# Side-chain changes in a nanobody modelled against a bacterial aspartyl protease

A tryptophan on a loop, flanked by a leucine and an aspartate, was the most distinctive residue of the site on the target, a bacterial aspartyl protease. The binder was a 121-residue nanobody (VHH). All structures were predicted, and all outcomes were computed from their interfaces rather than measured.

Target sequence: MGLTVLDVEVANPAKPGASEKLHFLIDSGVFFAIVPSPVLERLQIRPQPDTEVRFGLWDGSKILRKKGRALFRYGDRAGMSDVVFGEEGDCVLLSTQTLEALGLRLDPLRRELRPLPTIPAPSAARQARTRRKP

Starting binder: EVQLVESGGRLVRTGGSLRLSCAASGRTYNTLAMGWFRQAPGKEREVVAAIISSNGRTWHADFVKGRFTISRDNAKNTVYLQMNSLKPEDTAVYYCAAKVREGPYSTEDYWGQGTQVTVSS

Computed backbone of the complex, before any changes:
């Protein structure tokens, strides 16, 4: 699988005049974008209550990750998406959820971003696009 | 989907050393931990050692502490198991494993095909 990099701004929806641009890897296999915790903290994005996630390890210990919401901007596109507070060593990833919030999809054959298809009104014959997982 | 390929298993004599390698490919970005398990004939599979992908912290089972060391090459997506002072009871198929985040609150374990380690008297 080839890697696609995209420069996307991250902002706090409550304070949208401040933002940080990051180099994201696009990964259609993740549900939520991953942004380094220090970036989210500088933007004053707080973890959502009851969104803390614990993953069990084989030795009985656990890994913890927090989740919040952020505003993402790419060109003239903007959208709200869930974001995981990344720890040191985590990749900075853009999820399918975030791409869809921006109105985009990744074309897997050409490794290119494309606009999402317009979903037609009930009286028009069009096919809805489904989210794909590689 | 993560693919794991082990290598390095072979016949060695008691007291010898061996280094196992596990190359990971595919969607390795979501990997939370990697590790080594072993399964001897007639026994259940057991965890030998693990390493946390984000910070490199390691854990080793008591029965291998001081003899086996897990390590990682971040640039190559490869995990190693250095096995020293080998004993006949270390004879087993050794499996590489990855714990991968599959959803917002769930994980899945992926396994390699295994590599045979045989320790002779």
């Amino acid at each position: 699988m080839g890697l696609t990099v995209l420069d996307v701004e991250v902002a706090n929806p409550a304070k949208p005049g401040a933002s940080e641009k990051l180099h994201f890897l696009i990964d259609s296999g993740v549900f939520f974008a991953i942004v380094p915790s220090p970036v989210l903290e500088r933007l004053q994005i707080r973890p959502q209550p009851d969104t803390e996630v614990r993953f069990g390890l084989w030795d009985g210990s656990k890994i913890l990750r927090k989740k919040g919401r952020a505003l993402f901007r790419y060109g003239d596109r903007a959208g709200m998406s869930d974001v995981v507070f990344g720890e040191e060593g985590d990749c900075v990833l853009l999820s399918t959820q975030t791409l869809e919030a921006l109105g985009l999809r990744l074309d897997p054959l050409r490794r290119e971003l494309r606009p999402l298809p317009t979903i037609p009104a009930p009286s028009a014959a069009r096919q809805a696009r489904t989210r794909r997982k590689p | 989907e993560v693919q794991l390929v082990e290598s390095g298993g072979r016949l060695v004599r008691t007291g010898g050393s061996l280094r196992l390698s596990c190359a990971a490919s595919g969607r390795t970005y979501n990997t939370l931990a990697m590790g080594w398990f072993r399964q001897a004939p007639g026994k259940e599979r057991e965890v030998v050692a693990a390493i946390i992908s984000s910070n490199g912290r390691t854990w080793h089972a008591d029965f291998v502490k001081g003899r086996f060391t897990i390590s990682r090459d971040n640039a190559k997506n490869t995990v190693y198991l250095q096995m020293n002072s080998l004993k006949p009871e270390d004879t087993a198929v050794y499996y590489c494993a990855a714990k991968v985040r599959e959803g917002p609150y769930s994980t899945e374990d992926y396994w390699g095909q295994g590599t045979q380690v045989t320790v002779s008297s």

Residues were numbered sequentially along each chain, not by an antibody scheme. The starting binder, which could not be placed reliably on the target, served as the first running best.

## 1. D109M

D109M replaced an aspartate in the binder's CDR3, whose contacts were unknown, with methionine. With D109M, predicted binding weakened. The candidate also lacked a reliable placement, so no contact explained the loss.

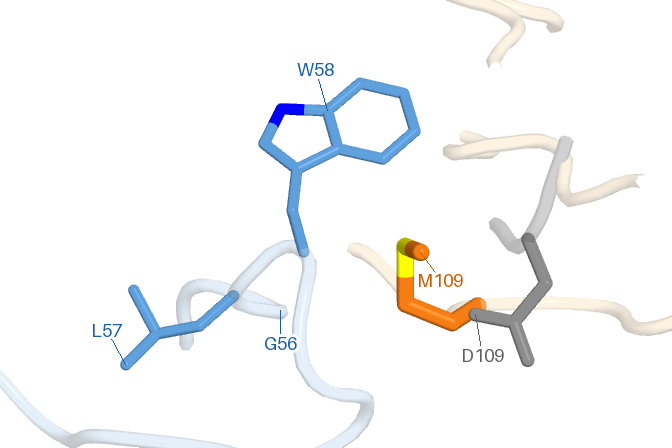
D109M is shown with the old side chain in gray, the new one in orange, and target G56, L57 and W58 in blue. In every panel, a dashed line is a polar contact in that particular model; the text counts only contacts that most of the models share.

## 2. D109E

D109E kept the charge of the same aspartate but added one methylene. When it was put into the binder, predicted affinity fell. The binding mode stayed uncertain, although the result suggested that negative charge alone could not substitute for aspartate.

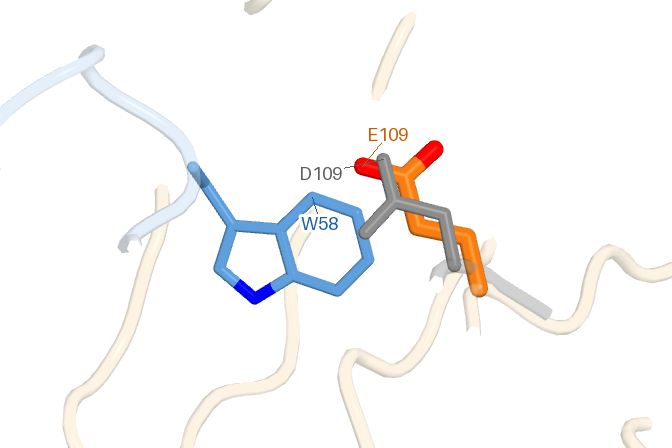
D109E is shown beside target W58.

## 3. S54D

S54D placed an acid at a CDR2 serine with no established partners. Under S54D, modelled affinity moved downward. No dependable complex emerged to show why, and serine was retained.

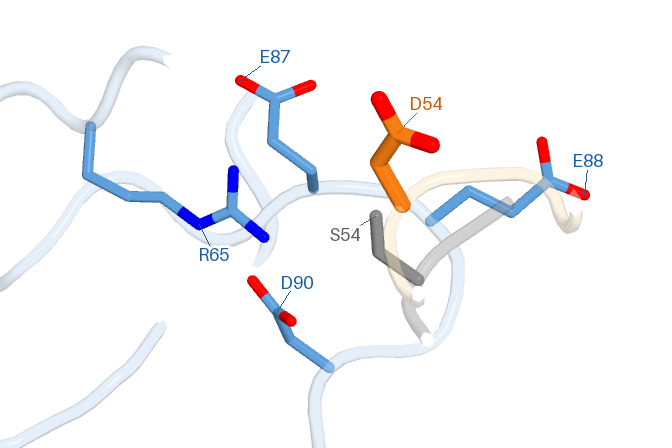
S54D is shown with target R65, E87, E88 and D90.

## 4. L32D/G103V

This candidate exchanged a CDR1 leucine for aspartate and a CDR3 glycine for valine; neither had assignable contacts. Predicted binding after L32D/G103V was worse than that of the running best. The complex remained undefined, and the added charge could not be separated from the reduced backbone freedom.

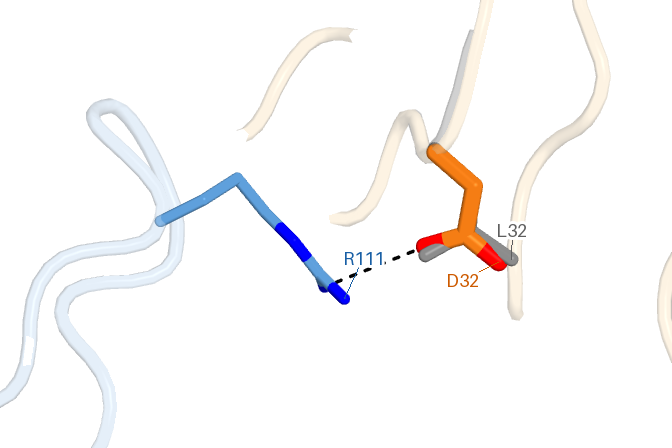
L32D is shown near target R111, with the old binder overlaid on the new pose.

## 5. G35K

G35K added a long, charged side chain at the end of CDR1, where the glycine's contacts were unknown. With G35K, computed binding weakened. The model offered no structural explanation, and the starting binder remained the running best.

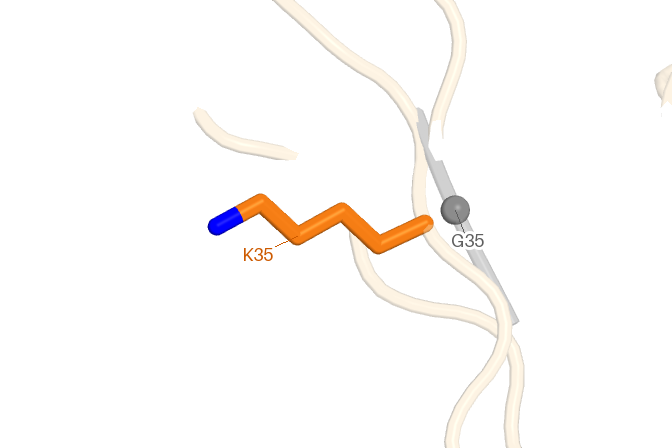
G35K is shown with the old binder overlaid on the new pose and no target residue close enough to draw.

## 6. I52R/P104Y

I52R introduced arginine into CDR2, and P104Y introduced tyrosine into CDR3, both at positions without known partners. When the pair was put into the binder, predicted affinity rose, and both mutations were carried forward.

The binder now adopted a well-defined pose. R52 hydrogen-bonded to target S61 and the backbone of K62. Y104 lay against target F32, T51, V53, K66, K67 and V84 and hydrogen-bonded to the T51 backbone. The arginine's long reach and the tyrosine's broad ring plausibly anchored the two loops, but this candidate did not isolate either contribution.

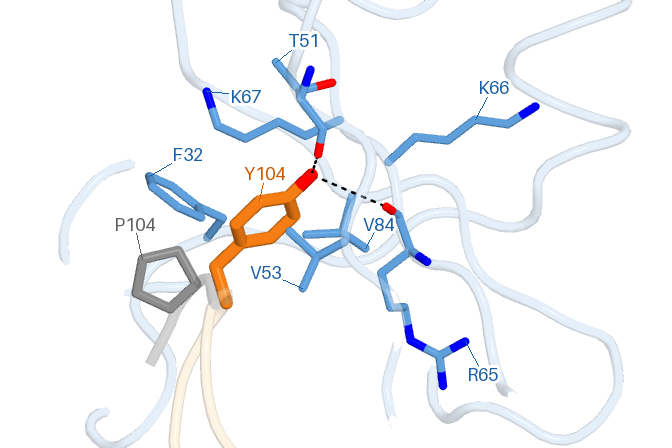
P104Y is shown among target F32, T51, V53, R65, K66, K67 and V84.

## 7. K99V

K99V shortened a CDR3 lysine that rested against target L57 and W58. Under K99V, predicted affinity moved sharply downward, and the mutation was discarded. The binder lost its defined placement. Lysine's long hydrocarbon stem can cover nonpolar surfaces, and the short, branched valine probably could not reach as far.

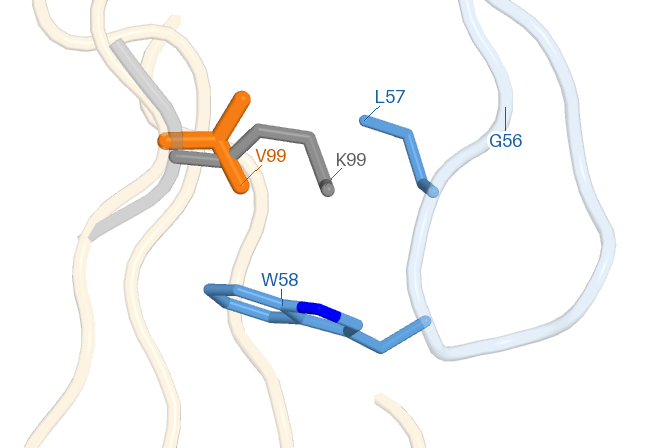
K99V is shown overlaid on the earlier pose, with target G56, L57 and W58.

## 8. Y29F

Y29F removed the hydroxyl from a CDR1 tyrosine that contacted target L25, D27, C91 and L93 and hydrogen-bonded to D27. Predicted binding after Y29F was on par with that of the running best, which kept its tyrosine.

F29 touched only target D27 and C91. Binder N30 and R52 lost their hydrogen bonds to target D27 and K62, respectively, while Y104 gained contact with target R65. The lost bonds appeared either to contribute little or to be offset.

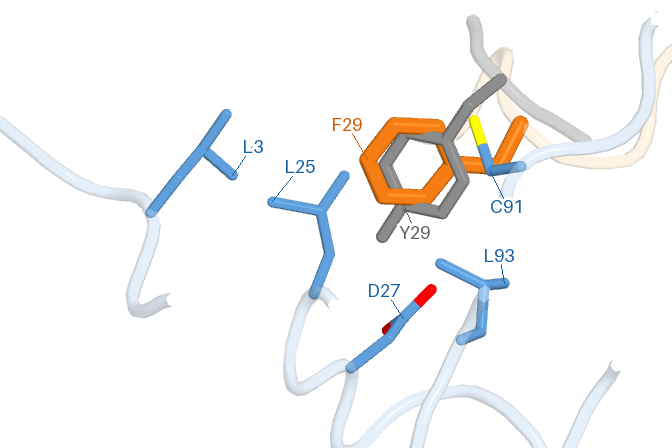
Y29F is shown with target L3, L25, D27, C91 and L93.

## 9. N30L

N30L replaced a CDR1 asparagine, hydrogen-bonded to target D27, with a nonpolar residue of similar size. With N30L, predicted binding improved, and the candidate became the running best.

L30 rested on target V30. Binder R101 gained a salt bridge to target D90 and Y104 reached target R65, although L32 left target F55. A hydrophobic contact may have been worth more than a hydrogen bond that water could replace, but the shifts elsewhere could also have contributed.

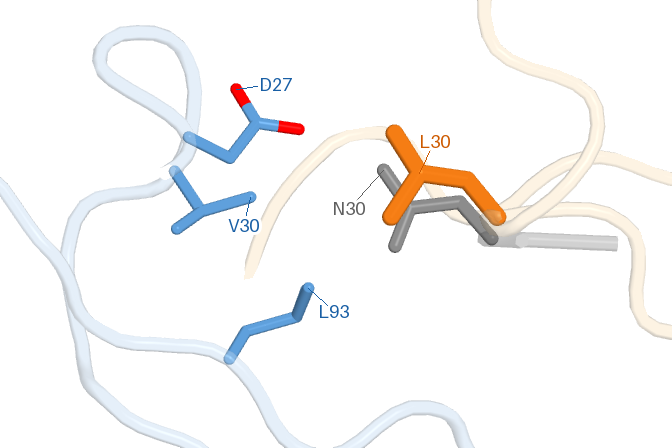
N30L is shown with target D27, V30 and L93.

## 10. A33F

A33F enlarged a CDR1 alanine that sat against target W58. When it was introduced, expected affinity fell steeply, and alanine was retained. The candidate could no longer be positioned with confidence. The phenyl ring probably took up space that the target tryptophan needed.

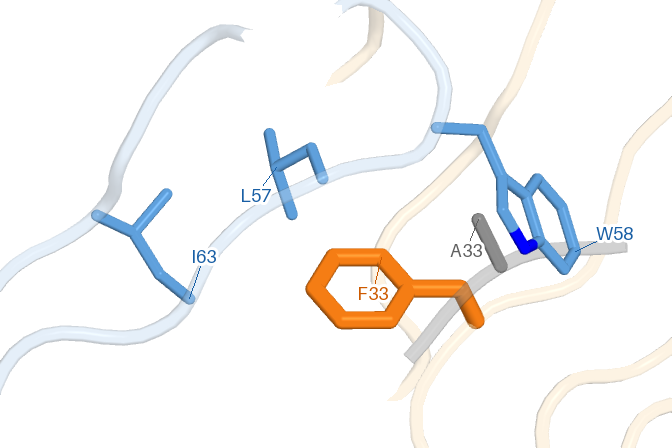
A33F is shown with target L57, W58 and I63.

## 11. E102I

E102I replaced a CDR3 glutamate that made no persistent contact with the target. Under E102I, modelled affinity moved upward, and the mutation was kept.

I102 had no regular partner either, but other contacts shifted. Binder L32 and R101 met target F55, and K99 met target G56. Binder A33 lost its contact with target W58, R101 its salt bridge to target D90, and Y104 a hydrogen bond to the target R65 backbone. The benefit was presumably indirect, perhaps through a resettling of CDR3 once the charge was gone.

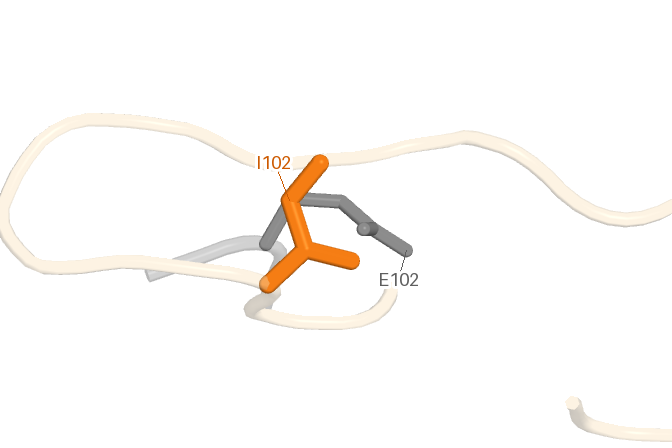
E102I is shown with no target residue within drawing range.

## 12. Y104D

Y104D substituted aspartate for the CDR3 tyrosine, whose only steady partner in this running best was target F32. Predicted binding after Y104D was about level with that of the running best, so tyrosine stayed.

D104 contacted target F31 and F32 and hydrogen-bonded to their backbone. Binder Y29, A50 and Y105 gained contacts with target L3, W58 and F32, respectively, and R101 no longer sat near the positive charge of target R65. These changes probably compensated for the missing ring.

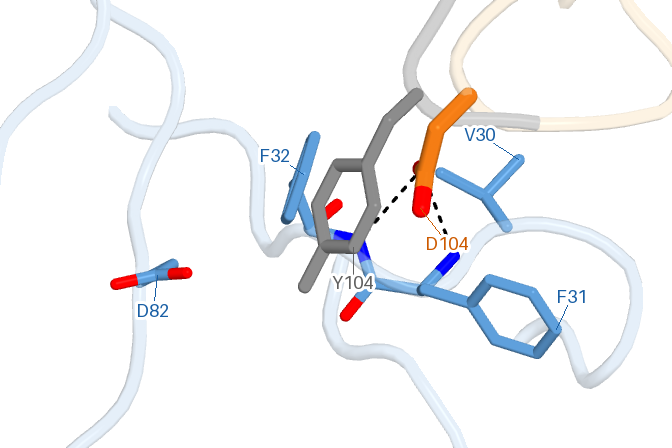
Y104D is shown with target V30, F31, F32 and D82.

## 13. Y104F/D109L

Y104F removed the hydroxyl from the tyrosine beside target F32, while D109L replaced an aspartate that touched and hydrogen-bonded to target W58. With Y104F/D109L, predicted binding weakened greatly, and neither was kept.

No reliable pose remained. Leucine cannot accept a side-chain hydrogen bond from tryptophan, and the earlier losses at position 109 made D109L a plausible cause. A contribution from Y104F could not be excluded.

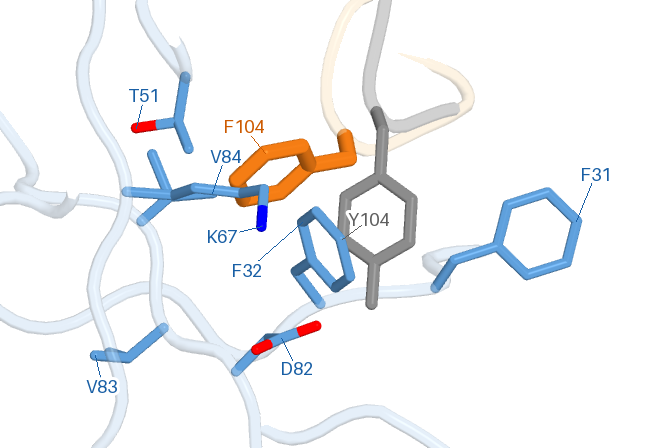
Y104F is shown overlaid on the earlier pose, with target residues including F31, F32, T51, K67 and V84.

## 14. I102T

I102T put a smaller, polar residue in place of an isoleucine with no lasting target contact. When it was put into the binder, computed affinity held, and the running best was unchanged. T102 likewise found no stable partner. The earlier gain at this position therefore seemed to reflect removal of glutamate more than added hydrophobicity.

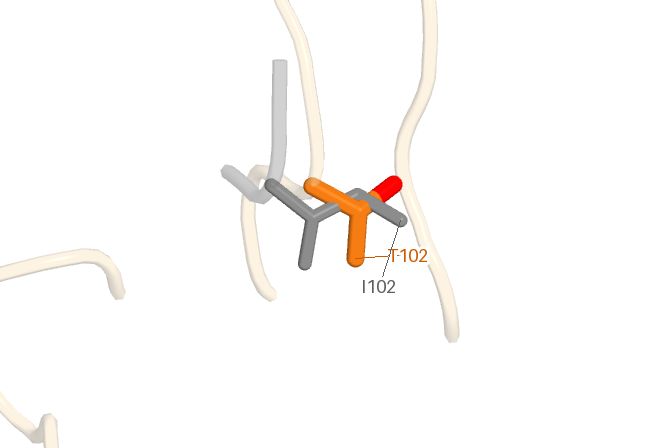
I102T is shown with no target residue near enough to include.

## 15. R101P

R101P replaced a CDR3 arginine that lay on target F55 and close to the similarly charged target R65. Under R101P, predicted affinity moved strongly upward, and the candidate became the running best.

P101 made no consistent target contact. Binder A33 returned to target W58, and Y104 regained its contact and backbone hydrogen bond with target R65, while K99 left target G56. Relief of charge repulsion and stiffening of the loop by proline were both plausible reasons.

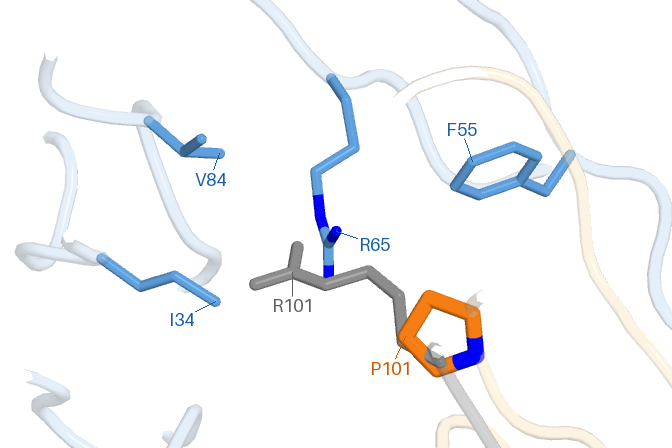
R101P is shown with target I34, F55, R65 and V84.

## 16. R27H/L30M

This candidate changed two CDR1 residues: R27, which formed a salt bridge with target D27, and L30, which by now only grazed target D27, V30 and L93. Predicted binding after R27H/L30M was far worse than that of the running best, and the pair was dropped.

H27 touched and hydrogen-bonded to target D27, and M30 lay on target V30. Among other shifts, binder R52 and S54 lost their salt bridge and hydrogen bond to target E87, and A33 left target W58. Weaker charge pairing by the mostly neutral histidine was one possible cause, although neither mutation was tested alone.

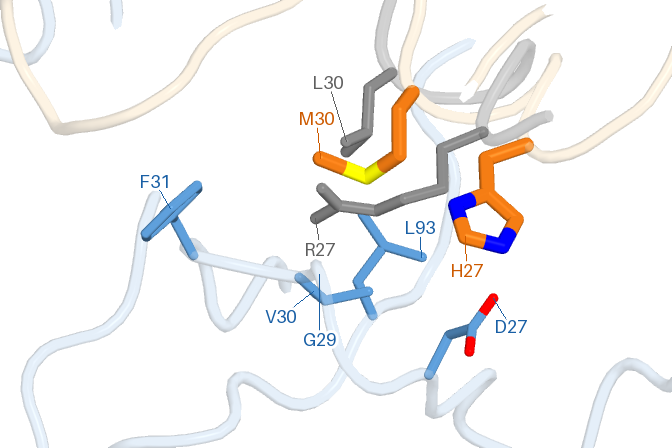
R27H/L30M is shown with target D27, G29, V30, F31 and L93.

## 17. R52M

R52M replaced the CDR2 arginine that contacted target L57, hydrogen-bonded to the K62 backbone and formed a salt bridge with E87. With R52M, modelled binding weakened severely, and arginine was retained.

M52 lay against target L57 and I63 but made neither polar interaction. Binder S54 lost target E87 and A33 lost target W58, and new packing by binder Y29, A50 and P101 did not make up the difference. The position appeared to need arginine's charged tip as well as its length.

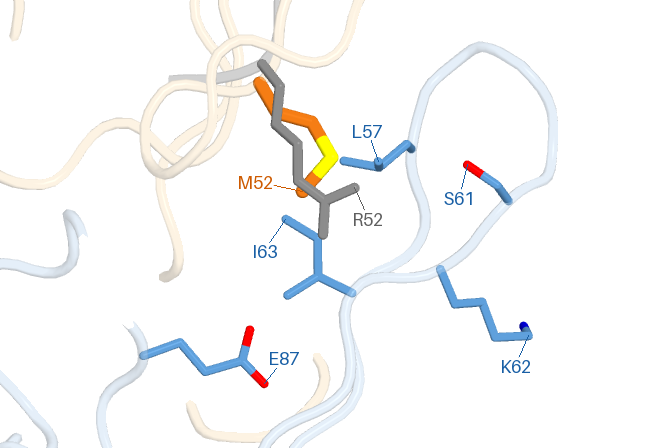
R52M is shown with target L57, S61, K62, I63 and E87.

## The best design and the target's preferences

Candidate 15 was the best overall. It carried N30L/I52R/R101P/E102I/P104Y, had a confidently modelled interface, and was predicted to bind far better than the starting binder.

Final binder: EVQLVESGGRLVRTGGSLRLSCAASGRTYLTLAMGWFRQAPGKEREVVAAIRSSNGRTWHADFVKGRFTISRDNAKNTVYLQMNSLKPEDTAVYYCAAKVPIGYYSTEDYWGQGTQVTVSS

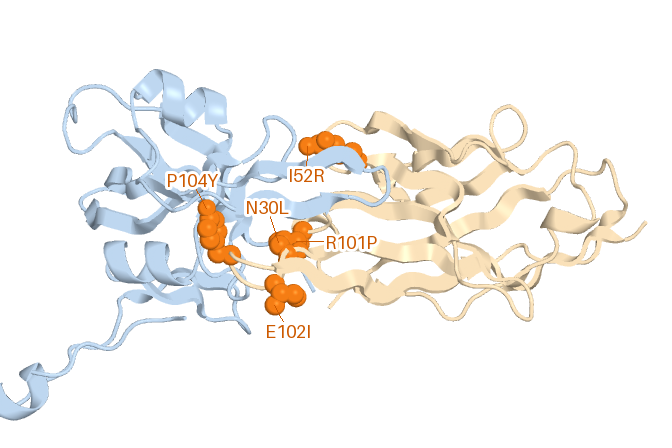
The final complex is shown with the target in pale blue, the binder in pale orange and the mutated side chains as orange spheres.

The predictions favored a binder that enclosed target W58, here with A33, F37, A97, K99 and D109. This pocket appeared to need a small residue at position 33, a long side chain at 99 and a short hydrogen-bond acceptor at 109. Nearby, binder L32 and T107 covered target F55.

Around this core, the predictions favored complementary charge: binder R52, supported by S54, against target E87 and, less certainly, binder R27 against target D27. Leucine was preferred to asparagine at binder position 30, and either tyrosine or phenylalanine served at 29. Binder Y104 covered a broad patch around target F32, V53 and V84, although aspartate did about as well before P101 was introduced.

In CDR3, the predictions favored proline at 101 and an uncharged residue at 102, even without direct contacts. They argued against crowding target W58, replacing binder D109, removing the charge that faced target E87, or placing arginine beside target R65.